# A helical minibinder against a DUF493 protein

The starting design was a 91-residue minibinder set against the strands and neighbouring loops of a DUF493 domain-containing protein from Cyclobacteriaceae.

Target sequence: MMKKEFNKAAFKEKLDEQTSFPALYMFKFIVPSGKEDEVRGLLPKHEVVFKESAKGTYVSATIKAMMRDSQSIIEVYERASKIEGIISL

Starting binder sequence: SKKAAQHFRNFLLKLLELFPKMISPAADLDMRKSFEKLTKKVESGEYTPREGHKQVHKILARLHKKYGIKYYDRMKQIIDIAFDQVVLNEQ

Predicted complex (target, then binder):
């Protein structure tokens, strides 16, 4: 079976249940080293905190952003999914 | 913590989502069985989450020896980063 990690409708419903928007949301990603600018492009007006792995092959990325609704969060994850090698945590 | 065991469960679930693309189907099935047992041990309190983290590395080493995992070094790095972010720095 394909990865069954994400159902947009179910995820949106969970967000709407648990969050009063606008809200500070924390995105956490792992990307191959060299993809930092693509991650910055996900939310260009927000600072991204990067931390390299011990071997420098991967970088963790954390973005704190005020998100106006659950759909805007989902759209970030959808754009992120196009970054080769990205892992959304 | 009130949900440390739940955070550890979420960490393993994330690995089960990520790793099938990086290993054979046989290794994936073996991994899933091993992670199920490990989850129970952390939920029961037999292992702390940090002990569970060490056990994940032991499981991966065994899978590598048995099946030959092309991406073994990458997976080790992912385990450490994901544990840090999902379990230790869960905010």
């Amino acid at each position: 079976m394909m990865k069954k990690e994400f159902n947009k409708a179910a995820f949106k419903e969970k967000l709407d249940e648990q969050t009063s928007f606008p809200a500070l949301y924390m995105f956490k990603f792992i990307v191959p080293s060299g993809k930092e600018d693509e991650v910055r492009g996900l939310l260009p007006k927000h600072e991204v905190v990067f931390k390299e792995s011990a071997k420098g092959t991967y970088v963790s990325a954390t973005i704190k952003a005020m998100m106006r609704d659950s759909q805007s969060i989902i759209e970030v994850y959808e754009r992120a999914s196009k970054i080769e090698g990205i892992i959304s945590l | 913590s009130k949900k440390a065991a739940q955070h550890f469960r979420n960490f393993l679930l994330k690995l089960l989502e990520l790793f099938p693309k990086m290993i054979s189907p046989a290794a994936d099935l073996d991994m899933r069985k091993s992670f199920e047992k490990l989850t129970k041990k952390v939920e029961s309190g037999e292992y702390t989450p940090r002990e569970g983290h060490k056990q994940v590395h032991k499981i991966l080493a065994r899978l590598h020896k048995k099946y030959g995992i092309k991406y073994y070094d990458r997976m080790k790095q992912i385990i450490d980063i994901a544990f840090d972010q999902v379990v230790l720095n869960e905010q």

Binder helix 4 made most of the contacts. Its Arg74, Gln77 and Ile81 gathered around target Tyr58, while its Gln85 lay by target Lys28 and Leu89. From helix 1, Lys14 and Leu18 reached the target's C-terminal residues, Ile87 to Leu89.

All structures and outcomes here were computed, not measured, with each edit's effect inferred from the predicted interface. Every design was made from and compared with the parent sequence, meaning the best one up to that point.

## Helix 4 beside target Lys28

The first design combined Asp73 to Glu, Gln85 to Glu and Gln91 to Phe. Binder Asp73 had grazed target Lys55, and Gln91 had rested on target Met26. Gln85 had touched target Leu89 and hydrogen-bonded through its backbone to target Lys28.

The modelled interface was essentially unchanged, and the edits were not kept. Glu85 added salt bridges to target Lys28 and Lys51 and a hydrogen bond to Ser60, Phe91 also reached target Lys28, and Glu73 remained marginal. The extra contacts brought no net gain.

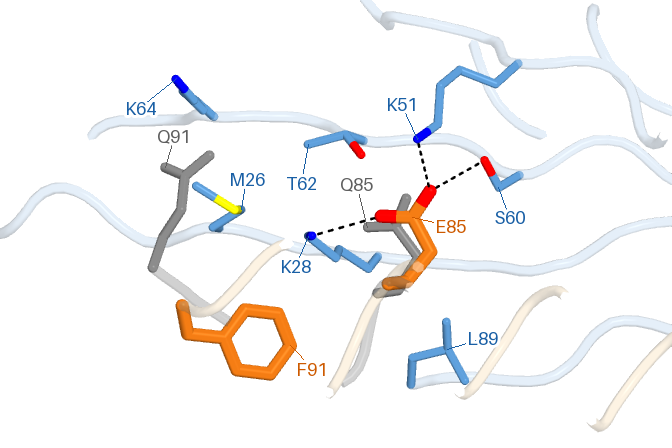
Gln85 to Glu and Gln91 to Phe near target Met26, Lys28, Lys51 and Ser60, with old side chains gray, new ones orange and target residues blue. Dashes in these pictures mark polar contacts in a single prediction; the text counts only contacts that most of the models share.

Gln85 to Asp altered the same spot by target Lys28 and Leu89, this time alone. The modelled interface deteriorated sharply. The binder could not be placed reliably, leaving no contacts to explain the loss.

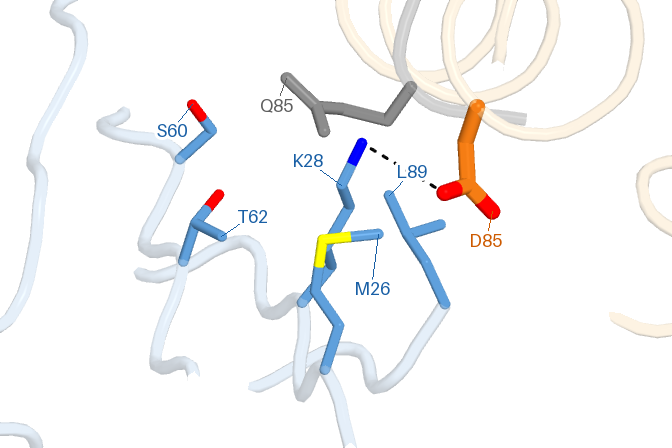
Gln85 to Asp beside target Lys28, Ser60, Thr62 and Leu89.

## Helix 4 over target Ser53 and Tyr58

Gln77 to Arg replaced a residue that hydrogen-bonded to target Ser53 and lay against Lys55 and Tyr58. This design's modelled interface deteriorated, and its pose was uncertain. A longer, positive side chain may have been a poor neighbour for target Lys55.

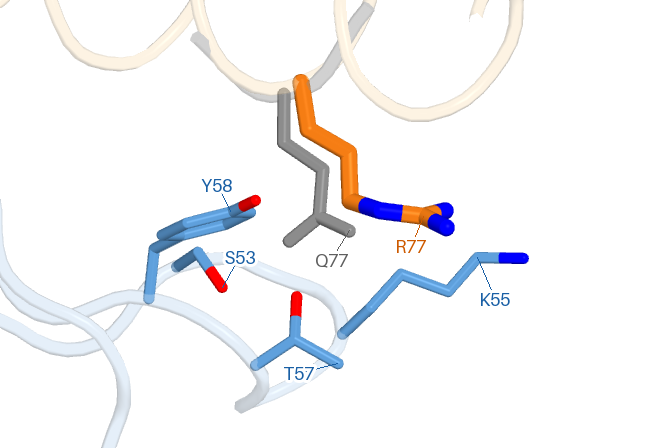
Gln77 to Arg among target Ser53, Lys55, Thr57 and Tyr58.

Ile81 to Leu reshaped a side chain nestled against target Ile30, Ser53 and Tyr58. The modelled interface improved greatly, and this design became the parent sequence.

Leu81 kept those partners and added target Val59 and Ser60. Nearby, binder Gln77 gained packing against target Ser53 and a hydrogen bond to the Thr57 backbone, and binder Ile78 met target Tyr58, although binder Asn89 lost its backbone bond to target Lys28. Leucine branches farther from the backbone than isoleucine, which probably let the helix fit the strands more snugly.

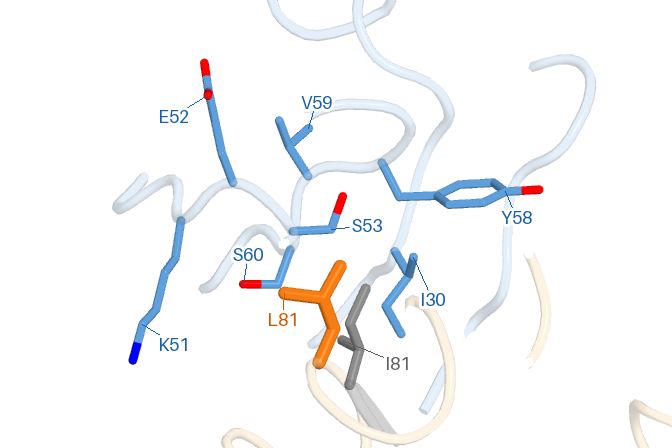
Ile81 to Leu against target Ile30, Ser53, Tyr58, Val59 and Ser60.

## The flanks of the interface

The next design joined Glu17 to Phe, Asp73 to Glu and Val86 to Trp. In the parent sequence, Glu17 skimmed target Met2, Asp73 leaned on target Lys55 and formed a salt bridge with it, and Val86 touched target Leu89.

A large deterioration of the modelled interface followed. Phe17 found no lasting partner, Glu73 kept the salt bridge, and Trp86 covered target Lys28 and Leu89. Binder Lys14 lost its bond to the target Ser88 backbone, and binder Ile78 left target Tyr58. The bulky tryptophan may have shifted the binder, but its effect was not isolated.

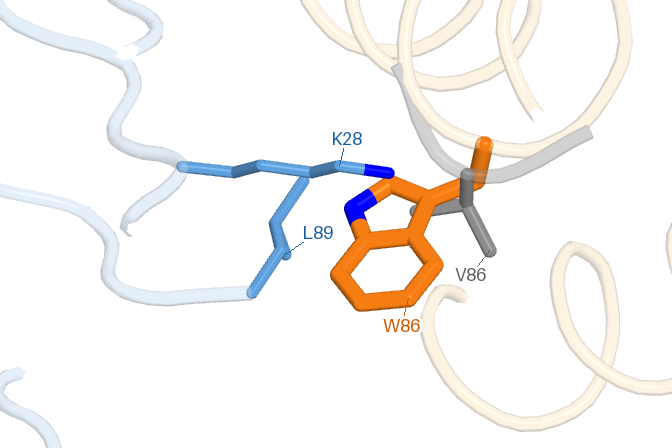
Val86 to Trp next to target Lys28 and Leu89.

Arg74 to Asp reversed the charge of a residue lying against target Tyr58. The modelled interface improved, and the edit was carried forward with Leu81. Asp74 still touched the tyrosine and now hydrogen-bonded to it. A carboxylate is a good acceptor for a tyrosine hydroxyl, and removing positive charge near target Lys55 may also have helped.

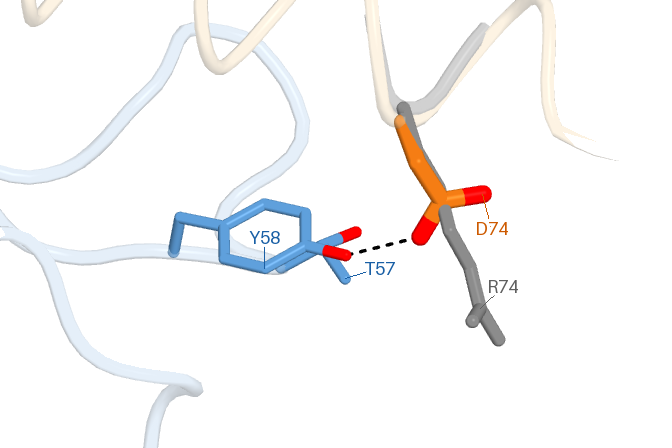
Arg74 to Asp beside target Thr57 and Tyr58.

At the binder's C-terminus, Gln91 to Asp changed the residue resting on target Met26. The modelled interface held level, so the parent sequence stayed. Asp91 kept that contact and added a salt bridge to target Lys64, perhaps worth little on an exposed chain end.

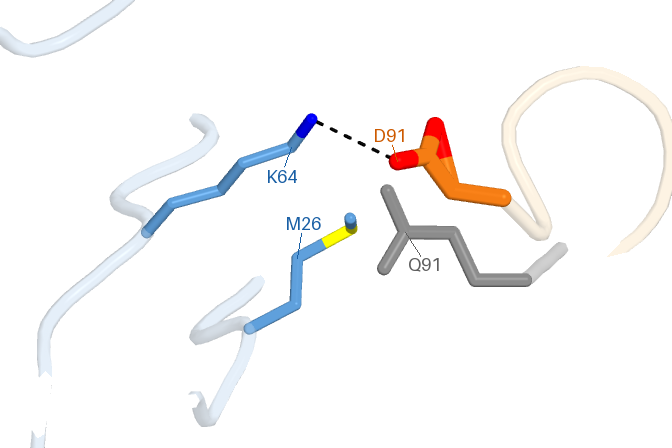
Gln91 to Asp with target Met26 and Lys64.

## The strand face and the binder's tail

Leu81 to Phe put an aromatic ring where leucine had met target Ile30, Ser53 and Tyr58 through Ser60. The modelled interface deteriorated severely, with no dependable pose. Since leucine also outdid isoleucine, this site seemed to select for shape as well as hydrophobicity, and the ring was probably too large.

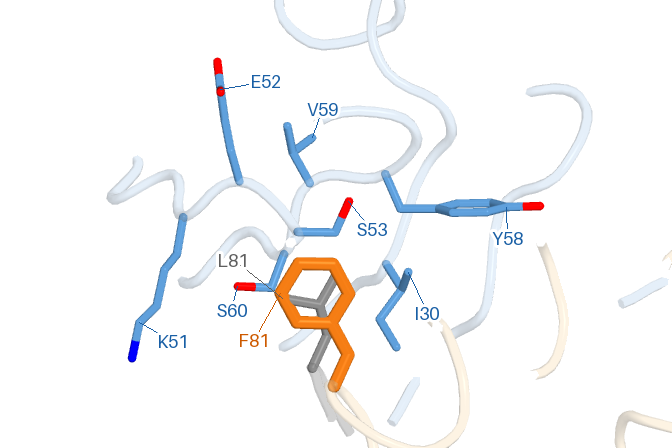
Leu81 to Phe among target Ile30, Ser53, Tyr58 and Ser60.

Gln85 to Gly removed a well-connected side chain. In this parent sequence, Gln85 touched target Lys28, Ser60 and Leu89 and hydrogen-bonded to Thr62 and the backbones of Phe29 and Ala61, besides its own backbone bond to Lys28. The modelled interface showed no real change, and the edit was left behind. Only the backbone bond to target Lys28 survived, suggesting that the glutamine's bonds did little more than repay the cost of shedding water.

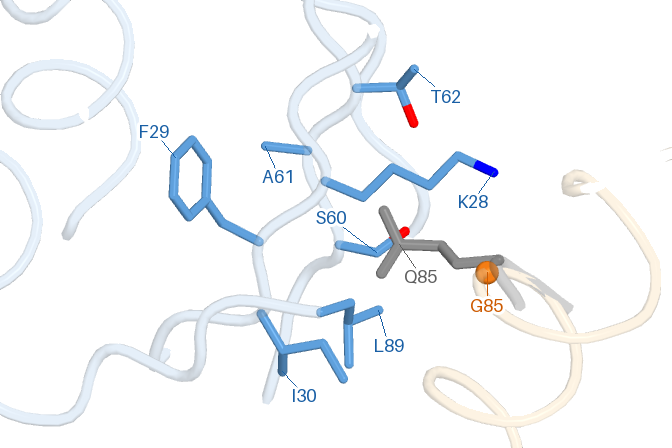
Gln85 to Gly over target Lys28, Phe29, Ser60, Ala61 and Thr62.

Gln85 to Asp, now with Leu81 and Asp74 present, put a short acid into that same network. The modelled interface deteriorated. Asp85 bonded to target Lys28 and Ser60 and touched Leu89, but the bonds to Phe29, Ala61 and Thr62 were gone. Binder Leu81 lost target Ser60, while binder Asp73 gained packing against target Lys55.

Because glycine was tolerated, the missing bonds were an unlikely cause. More plausibly, aspartate held a poorly compensated charge against the strands, whereas the longer glutamate in the first design could reach the target's lysines.

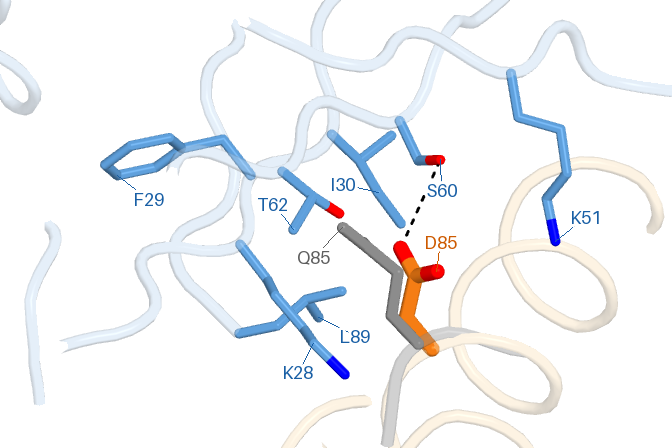
Gln85 to Asp near target Lys28, Lys51, Ser60 and Leu89.

Gln91 to Arg brought a positive charge to the contact with target Met26. The modelled interface neither improved nor deteriorated, and the parent sequence stood. Arg91 only brushed target Met26 and Lys28. With either charge tolerated, this position appeared to contribute little.

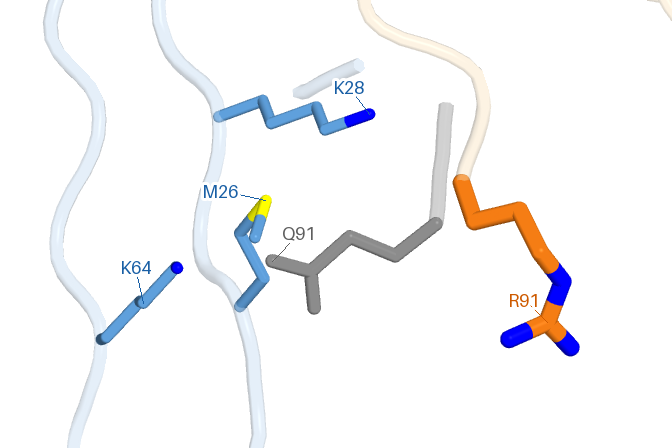
Gln91 to Arg near target Met26, Lys28 and Lys64.

Gln85 to Met exchanged the amide bonded to target Phe29, Ala61 and Thr62 for a nonpolar chain of similar length. This left the modelled interface about where it was, and glutamine was retained. Met85 kept the backbone bond and lay against target Lys28, Phe29, Ser60 and Leu89, further suggesting that side-chain hydrogen bonds were optional here.

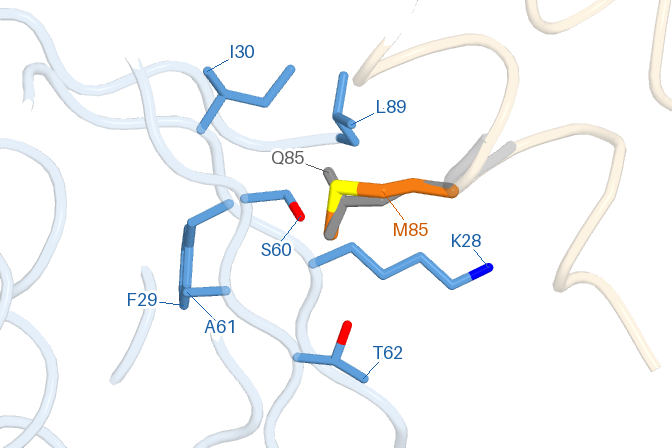
Gln85 to Met against target Lys28, Phe29, Ser60 and Leu89.

## The target's Ser53 loop and C-terminus

Leu18 to Asp, Asp74 to Asn and Gln77 to Val came together. Leu18 had touched target Ile87, and Asp74 had bonded to target Tyr58. Gln77 had hydrogen-bonded to target Ser53, Thr57 and the backbone of their loop.

The modelled interface deteriorated greatly, and no trustworthy pose emerged. A charge beside target Ile87 and a valine unable to form side-chain hydrogen bonds were both plausible causes, but the three edits could not be separated.

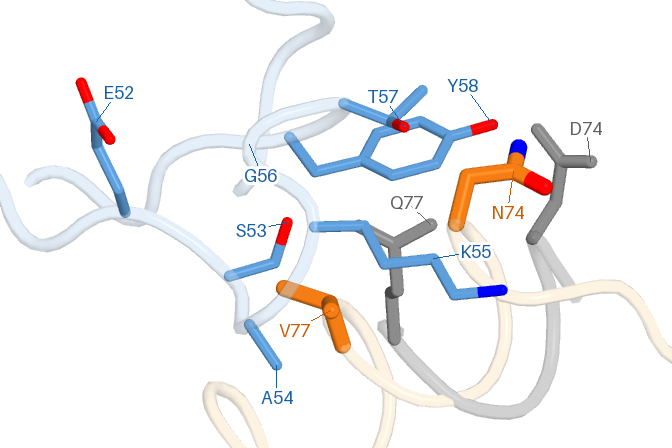
Gln77 to Val and Asp74 to Asn, overlaid on the parent sequence's pose, with target Ser53, Lys55, Thr57 and Tyr58.

Another design carried Lys14 to Trp, Gln77 to Asp and Gln85 to Trp. Lys14 had bonded to the target Ser88 backbone and touched Leu89, while the glutamines had held their networks on the target's loop and strands.

The result was a steep deterioration of the modelled interface. Trp14 kept the lysine's contacts and added target Ile87, and Trp85 spread across the strands. Asp77 bonded to target Ser53 and the Ala54 and Lys55 backbones but lost Thr57 and Tyr58, and binder Asp74 lost its bond to target Tyr58. Disruption around that tyrosine may have mattered, though no single edit could be blamed.

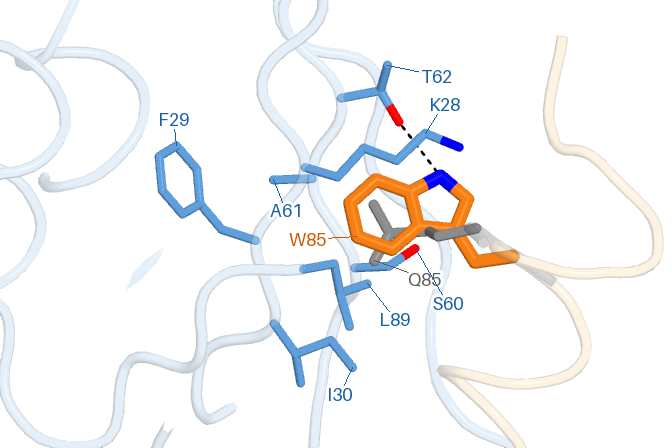
Gln85 to Trp over target Lys28, Phe29, Ile30, Ser60, Thr62 and Leu89.

## The chain termini and target Lys28

Leu18 to Val, Arg32 to Asp and Val86 to Leu spanned three binder helices. Leu18 had rested on target Ile87 and Val86 on target Leu89, while Arg32, in helix 2, had no consistent partner.

The modelled interface improved, making this the parent sequence. Val18 and Leu86 kept the same partners, and Asp32 touched target Met1 and hydrogen-bonded to its backbone. An acid may suit the target's amino terminus, or the hydrophobic edits may have refined the fit; the gain belonged to the set.

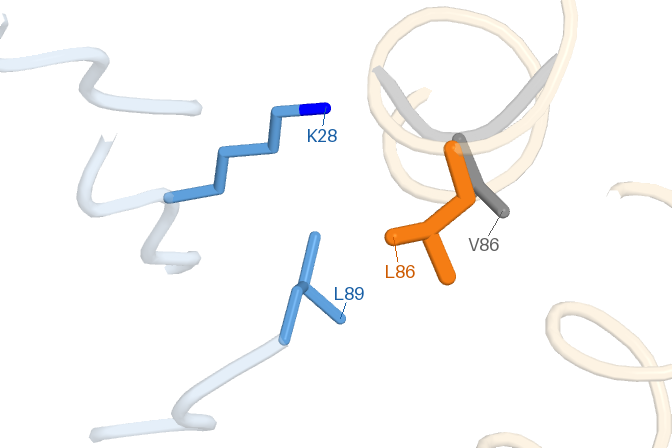
Val86 to Leu beside target Lys28 and Leu89.

Glu90 to Val changed a residue at the end of helix 4 that had no regular target contact. The modelled interface stayed much the same, and the edit was not adopted. The backbones of binder Val90 and Asn89 both gained hydrogen bonds to target Lys28, apparently to little effect so near the chain end.

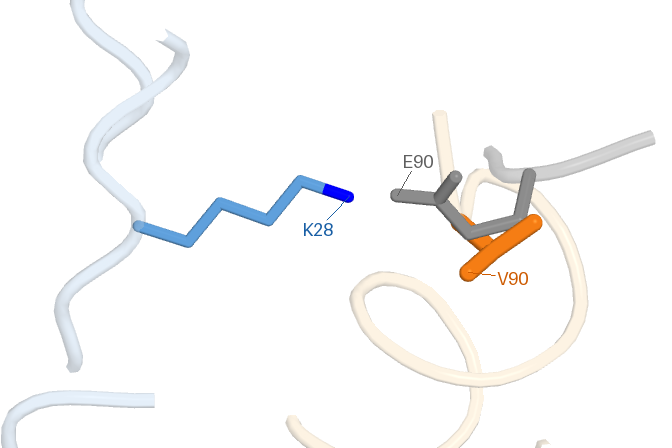
Glu90 to Val near target Lys28.

## The interface as a whole

The best design carried Leu18 to Val, Arg32 to Asp, Arg74 to Asp, Ile81 to Leu and Val86 to Leu. Its modelled interface was confidently predicted and greatly improved over the start.

Best binder sequence: SKKAAQHFRNFLLKLLEVFPKMISPAADLDMDKSFEKLTKKVESGEYTPREGHKQVHKILARLHKKYGIKYYDDMKQIIDLAFDQLVLNEQ

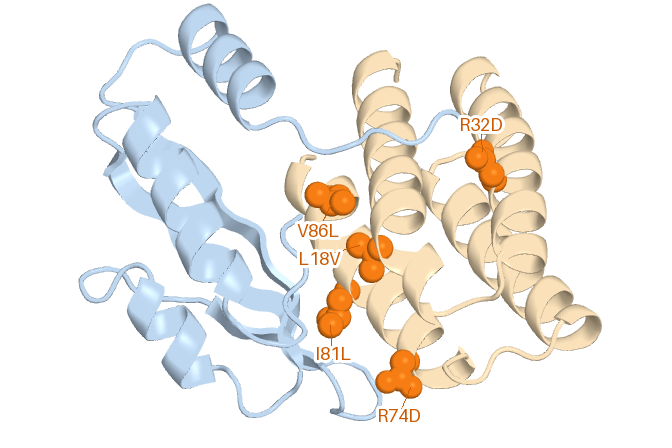
The final complex, with the target pale blue, the binder pale orange and side chains that differ from the start as orange spheres.

The predictions favored a binder centred on helix 4, with leucine at position 81 fitted against target Ile30 and Tyr58 through Ser60, aspartate at 74 bonded to target Tyr58, and glutamine at 77 engaging the target's Ser53 loop. Aliphatic side chains at binder positions 18, 78 and 86 covered target Ile87 and Leu89, beside the bond from binder Lys14 to target Ser88. Acids at the rim met target Met1, Lys3, Lys51 and Lys55, though their individual value was not established.

Binder position 85 accepted glutamine, methionine or glycine, and edits at 90 and 91 made little difference. The predictions disfavored phenylalanine at 81, arginine at 77 and aspartate at 85, as well as the combined edits that put tryptophan at 14, 85 or 86 or shortened the side chain at 77.